The target was a phage protein of the N4 Gp49/phage Sf6 gene 66 family, from Pseudomonadota, or possibly one domain of it. Its site comprised a strand, a neighbouring charged helix and adjoining loops.

Target sequence: MSTNEQQLEKSLQDLKPTAPRLTPADIDKVIVGEAYHRFPGTTLTVCALTLRNGFTATGESAAVSLENFNEEMGRKIARENARDKVWLLEGYLLREKLSA

Starting minibinder, 81 residues: GRIIPSASEDGSFEILSAEEAEEAVKEFLEEDGDDDKTVVFKVDGSDSALIDNLTDLALDRDYNVQIKRDENGDAYIEISR

Computed backbone of the complex, before any changes:
């Protein structure tokens, strides 16, 4: 973790915010399930993350070459892409909550 | 066919050790001819290396993997096609 990121987080906390904000831990707590499928004969891997409210966020990955395909990397990339969508969804929900 | 390697007498899942889980998955993947087969088992949810290895083995054989974690820190894993 870069020193600049740590300094920014400390500066934000020093402002004593009273409104909720998202952290990486908050996102991980929302995820209650994960499922994976790789389409046979391809390098296309799909991850589906199930959220606490039952909603599903998906992500995918595909390698350029079957020769260099790695199941572990395909899984990890698909999961990260799905998790990016969870960040977007949770950010929207937080904005909606604050606008009430 | 649904396979549950360690169902207890009261219908709950007992946690498989890493060795037991690896053996169950490898045996499941070696059986041919039943595209409807499913295996479901429970492991220590904190054993990320085990869960990742089992997931990658199943994906390499064109199986789907579902992982659900409960509040007790256990991971339920389902492998199917």
């Amino acid at each position: 973790m870069s020193t600049n990121e740590q300094q920014l987080e400390k500066s934000l906390q020093d402002l004593k915010p009273t409104a909720p904000r998202l952290t990486p831990a908050d996102i991980d707590k929302v995820i209650v399930g994960e499922a994976y499928h790789r389409f046979p004969g391809t390098t296309l891997t799909v991850c589906a993350l199930t959220l606490r409210n039952g909603f599903t966020a998906t992500g995918e990955s595909a390698a350029v070459s079957l020769e260099n395909f790695n199941e572990e990397m395909g899984r990890k990339i698909a999961r990260e892409n799905a998790r990016d969508k969870v960040w977007l969804l949770e950010g929207y929900l937080l904005r909606e909550k604050l606008s009430a | 066919g649904r396979i549950i390697p360690s169902a207890s007498e009261d219908g709950s899942f007992e946690i498989l050790s890493a060795e037991e889980a690896e053996e169950a998955v490898k045996e499941f993947l070696e059986e041919d001819g039943d595209d409807d087969k499913t295996v479901v088992f429970k492991v220590d949810g904190s054993d990320s290396a085990l869960i990742d290895n089992l997931t990658d083995l199943a994906l390499d054989r064109d199986y789907n993997v579902q992982i659900k974690r409960d509040e007790n820190g256990d991971a339920y894993i389902e492998i199917s096609r």

The binder's third strand paired with the target strand along V32 to Y36, while its second helix lay against target Y36, E71, E72 and R75. All structures and binding effects described here were computed, and none was observed in an experiment.

The first candidate combined L59Y and R69Q. In the second helix, L59 had rested on target Y36 and H37, its backbone hydrogen-bonded to R38. In the third strand, R69 had paired with target V32 and formed a salt bridge with E34. With both mutations, predicted binding fell sharply. No reliable bound arrangement emerged, and neither change could be blamed alone.

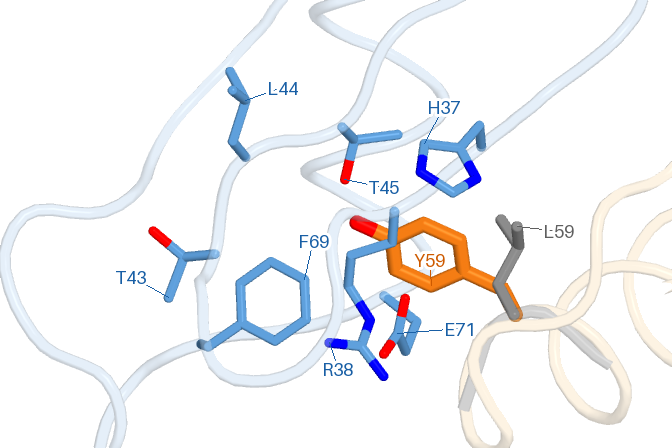
L59Y overlaid on the earlier pose, with the old side chain gray, the new one orange and target residues, including H37, R38 and E71, blue. In every panel, a dashed line is a polar contact in that particular model; only those that persist from model to model count as bonds in the text.

D56K reversed a second-helix charge that had bridged to target R75 while lying near the like-charged E72. For this variant, binding probably persisted unchanged, and the starting design stayed. K56 leaned on target E71, and binder D60 gained a salt bridge to target R38, perhaps offsetting the lost one.

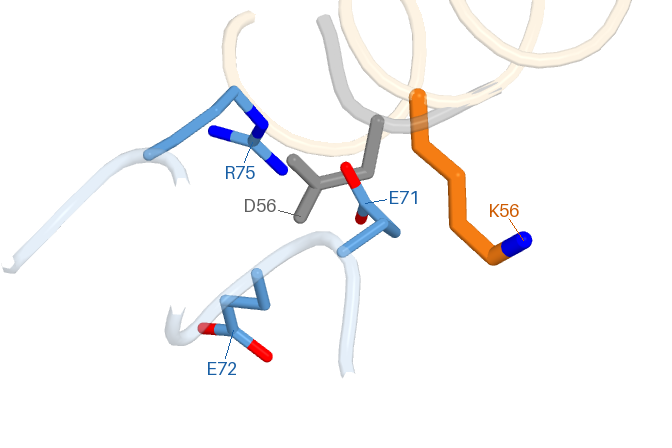
D56K beside target E71, E72 and R75.

L59I moved the branch point of the side chain resting on target Y36 and H37. Its predicted effect was to weaken the interaction. I59 touched target Y36 and E71 but lost H37 and the bond to R38, suggesting that shape mattered as well as hydrophobicity.

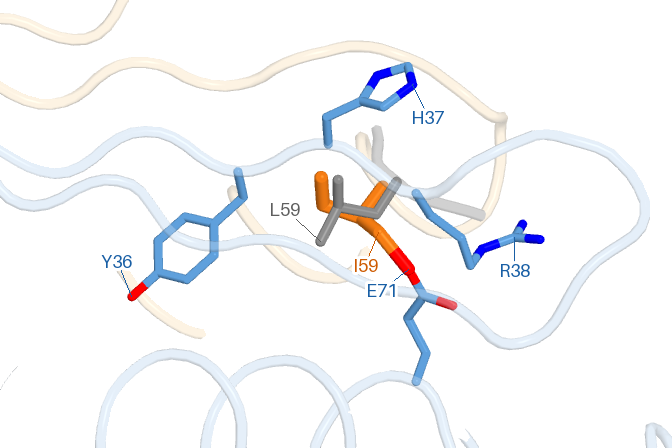
L59I with target Y36, H37, R38 and E71.

L59E put an acid at the same spot, while I67N replaced a third-strand residue that had paired with and lain against target E34. If tested, this candidate would be expected to finish far behind the running best. Its placement was uncertain, possibly because two nonpolar side chains had become polar.

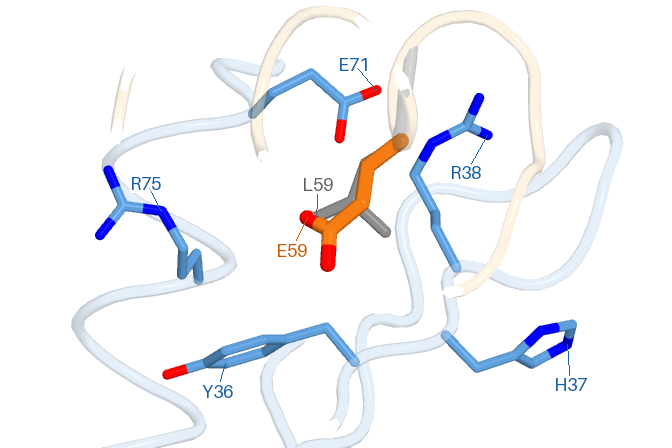
L59E overlaid on the earlier pose, near target Y36, H37, R38, E71 and R75.

R69Y replaced the arginine bridging to target E34, and I77V shortened a fourth-strand residue with no steady target contact. Carrying both, the binder was probably stronger, and it became the running best. Y69 kept the backbone pairing with target V32 and both packed against and hydrogen-bonded to E34, while binder T55 reached target Y36. The tyrosine offered a plausible explanation, though it was never tried alone.

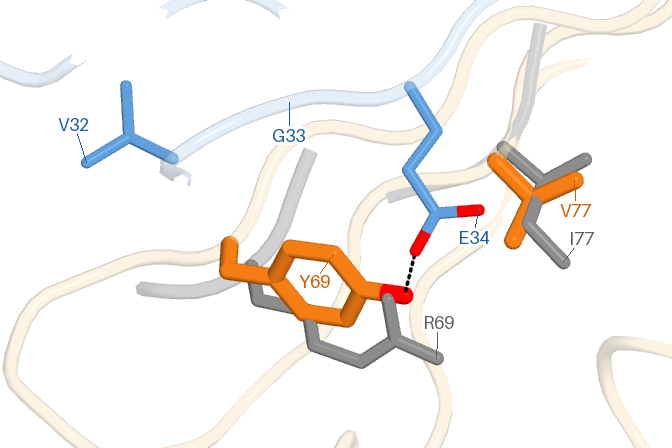
R69Y and I77V, with target V32, G33 and E34.

L59R replaced the leucine on target Y36 and H37, and N64V removed a third-strand amide hydrogen-bonded to H37. This form was predicted to grip far less tightly. It found no convincing position, which could have reflected the new charge, the missing bond or both.

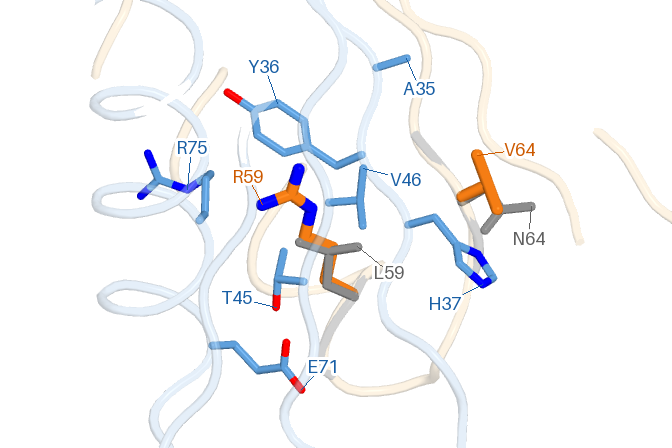
L59R and N64V overlaid on the earlier pose, near target Y36, H37 and E71.

D52E lengthened a second-helix acid bridging to target R75, and Y69W enlarged the ring on target E34. With these substitutions, modelled binding dropped steeply. No dependable complex remained to show which larger side chain was responsible.

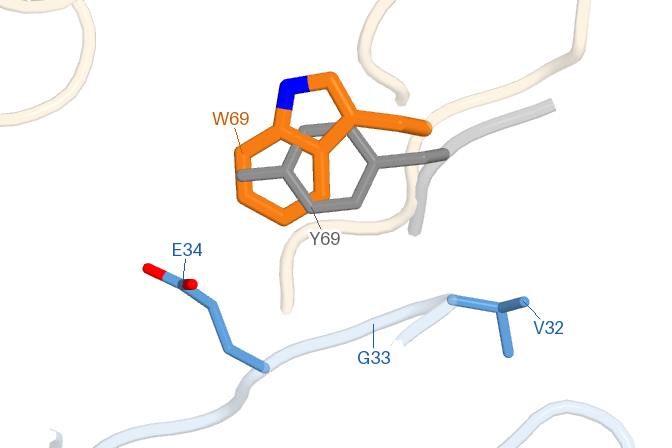
Y69W beside target V32, G33 and E34.

V65L altered a third-strand residue whose backbone had paired with target Y36. For this variant, predicted binding deteriorated greatly, and the binder could not be placed with confidence. Valine's beta-branched side chain favors strands, so it may have held the backbone ready for pairing.

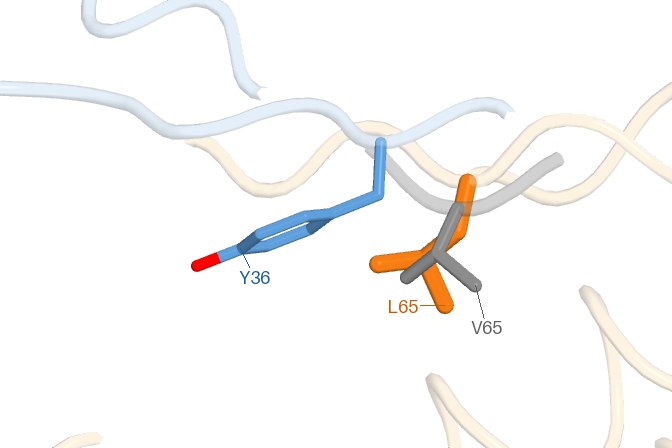
V65L beside target Y36.

I67L exchanged the isoleucine paired with target E34 for its isomer. The computed consequence was a much weaker interaction, without a well-defined complex. Losing beta branching may again have unsettled the strand, as it might have with I67N.

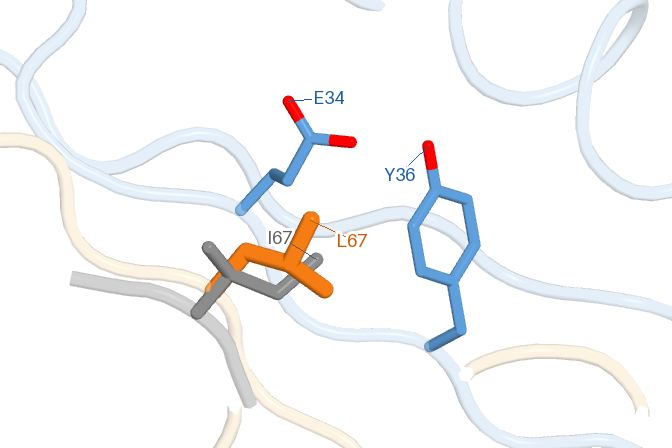
I67L with target E34 and Y36.

N64D turned the amide bonded to target H37 into an acid, while E71D shortened a binder loop residue with no steady target contact. In a test, the pair would be expected to trail the running best by far. The model settled on no clear interface, leaving the loss unexplained.

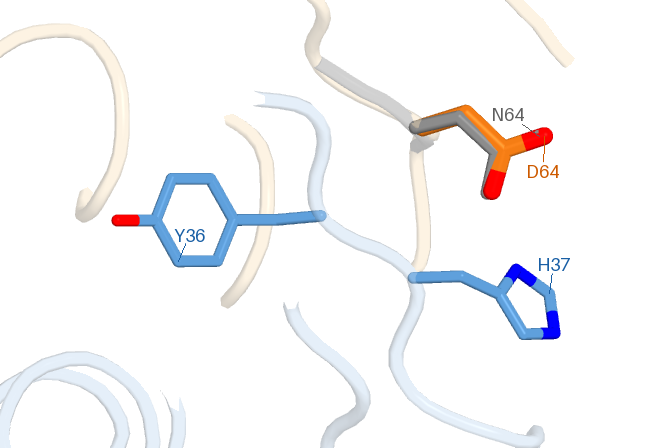
N64D overlaid on the earlier pose, beside target Y36 and H37.

Y76T removed a fourth-strand ring that had made no lasting contact with the target. With it, the binder was probably stronger than the running best, and the mutation was kept alongside R69Y and I77V. T76 made no lasting contact either, so the interface did not explain the gain.

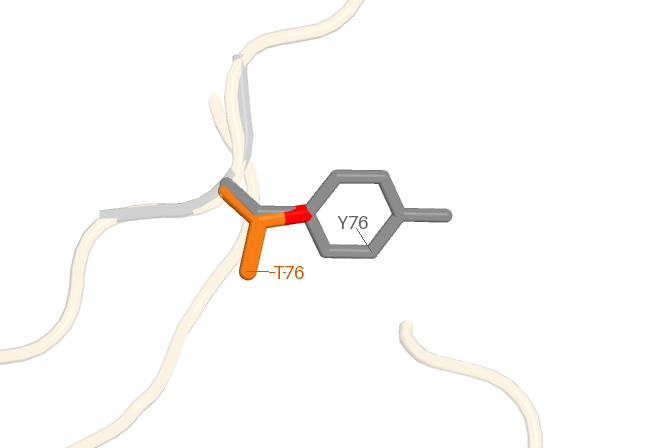
Y76T, with no target residue near enough to draw.

V65R placed a long, charged side chain where valine had paired with target Y36. This form was modelled as holding the target far more loosely, with no trustworthy binding position. The strand may have depended on valine's compact, branched shape.

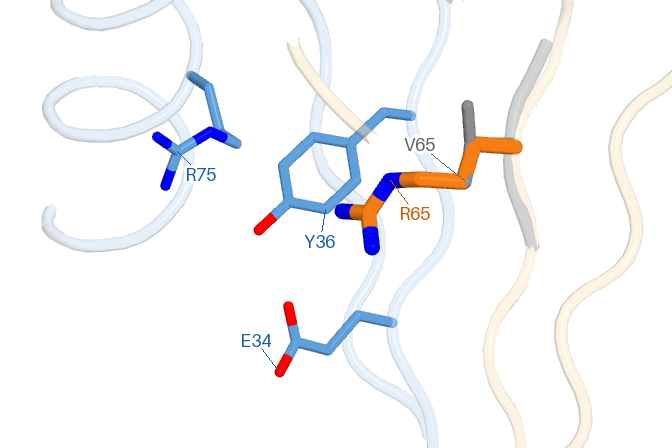
V65R overlaid on the earlier pose, near target E34, Y36 and R75.

D56K and L59I together changed the acid bridging to target R75 and the leucine on target Y36 and H37. When both were made, predicted binding went far down, and no credible complex formed. The loss exceeded that of either mutation in the starting design, perhaps because the helix could not absorb both disturbances.

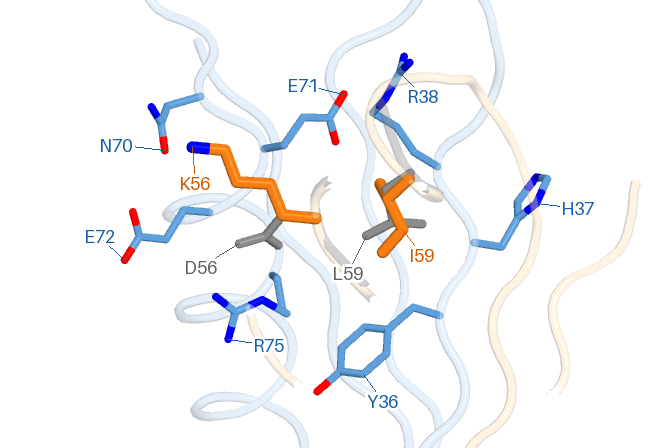
L59I and D56K overlaid on the earlier pose, near target Y36, H37, E72 and R75.

V65N set a small polar residue in place of the valine paired with target Y36. For this candidate, binding probably worsened greatly. N65 touched Y36 and hydrogen-bonded to its backbone, but the bond between the two backbones was gone and the helix contacts shifted. A side-chain bond was apparently no substitute for strand pairing.

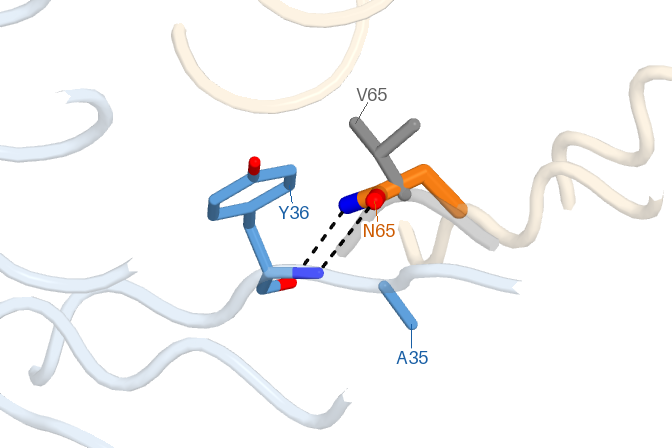
V65N beside target A35 and Y36.

D60A removed a second-helix acid lying against target E71, and N64D changed the amide bonded to target H37. The predicted effect was a stronger interaction, and both mutations joined the running best. A60 still touched target E71, while D64 kept the bond to H37 and packed against it. Relief of charge repulsion was a likely contributor, though neither mutation was isolated. The earlier loss with N64D therefore seemed to depend on its context.

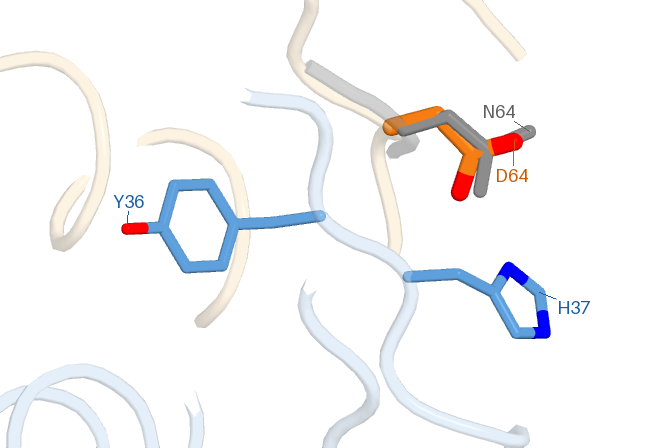
N64D beside target Y36 and H37.

D52L replaced an acid bridging to target R75, and L59I reshaped the leucine on target Y36. If tested, this candidate would be expected to land far behind the running best. It lacked a reliable bound position, plausibly because a lost salt bridge compounded the cost of isoleucine.

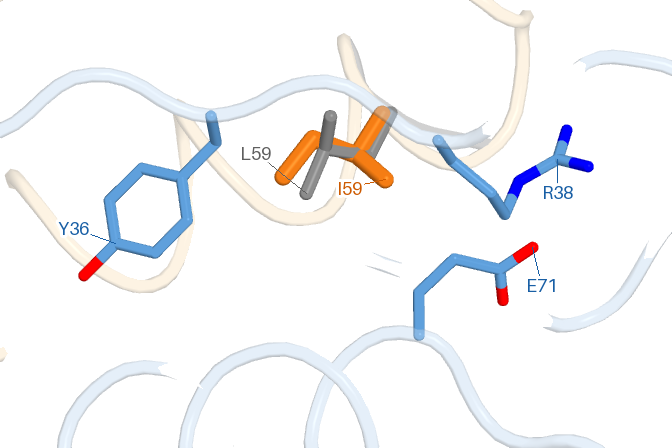
L59I overlaid on the earlier pose, near target Y36, R38 and E71.

D64E lengthened the acid bonded to target H37, and V65E put a charge on the position paired with target Y36. Carrying both, the binder was probably far weaker than the running best. Its placement was unresolved, consistent with the other losses on replacing V65, although D64E may have contributed.

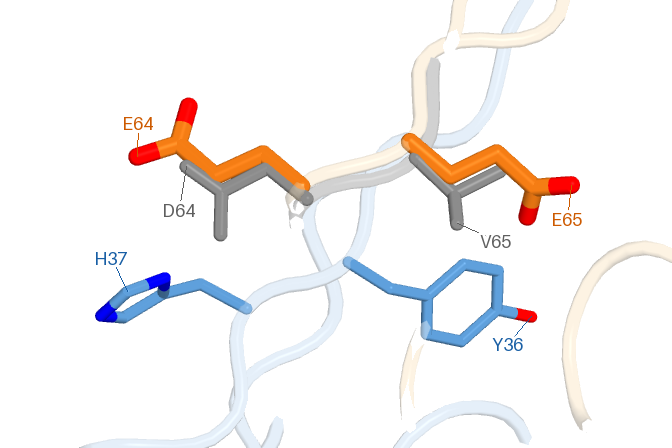
V65E and D64E with target Y36 and H37.

The best design overall carried D60A, N64D, R69Y, Y76T and I77V. It was predicted to bind far better than the starting design, through a confidently modelled interface.

Final sequence: GRIIPSASEDGSFEILSAEEAEEAVKEFLEEDGDDDKTVVFKVDGSDSALIDNLTDLALARDYDVQIKYDENGDATVEISR

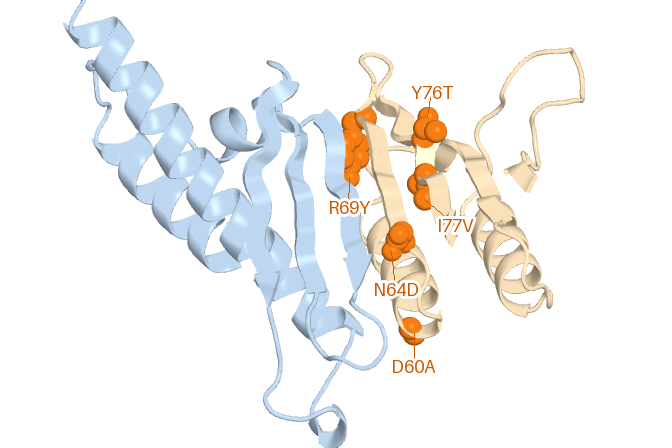
The final complex, with the target pale blue, the binder pale orange and the mutated side chains as orange spheres.

The predictions favored a binder strand paired with target V32, E34 and Y36, with beta-branched V65 and I67 and a tyrosine at 69 that could both cover and hydrogen-bond to E34. Binder position 64 supplied a short hydrogen-bonding side chain for target H37. On the binder's helix, they favored leucine at 59 against target Y36, supported by T55, aspartates at 52 and, less strictly, 56 facing target R75, and a small neutral residue at 60 beside target E71. In the final model, binder loop acids D62 and E71 bridged to target R38 and R52, respectively.

The changes to avoid were replacements of L59, V65 or I67, where even a swap among similar hydrophobic residues lowered predicted binding. Changes at binder D52 and E71, and tryptophan at 69, also warranted caution, though each was tried only alongside another mutation.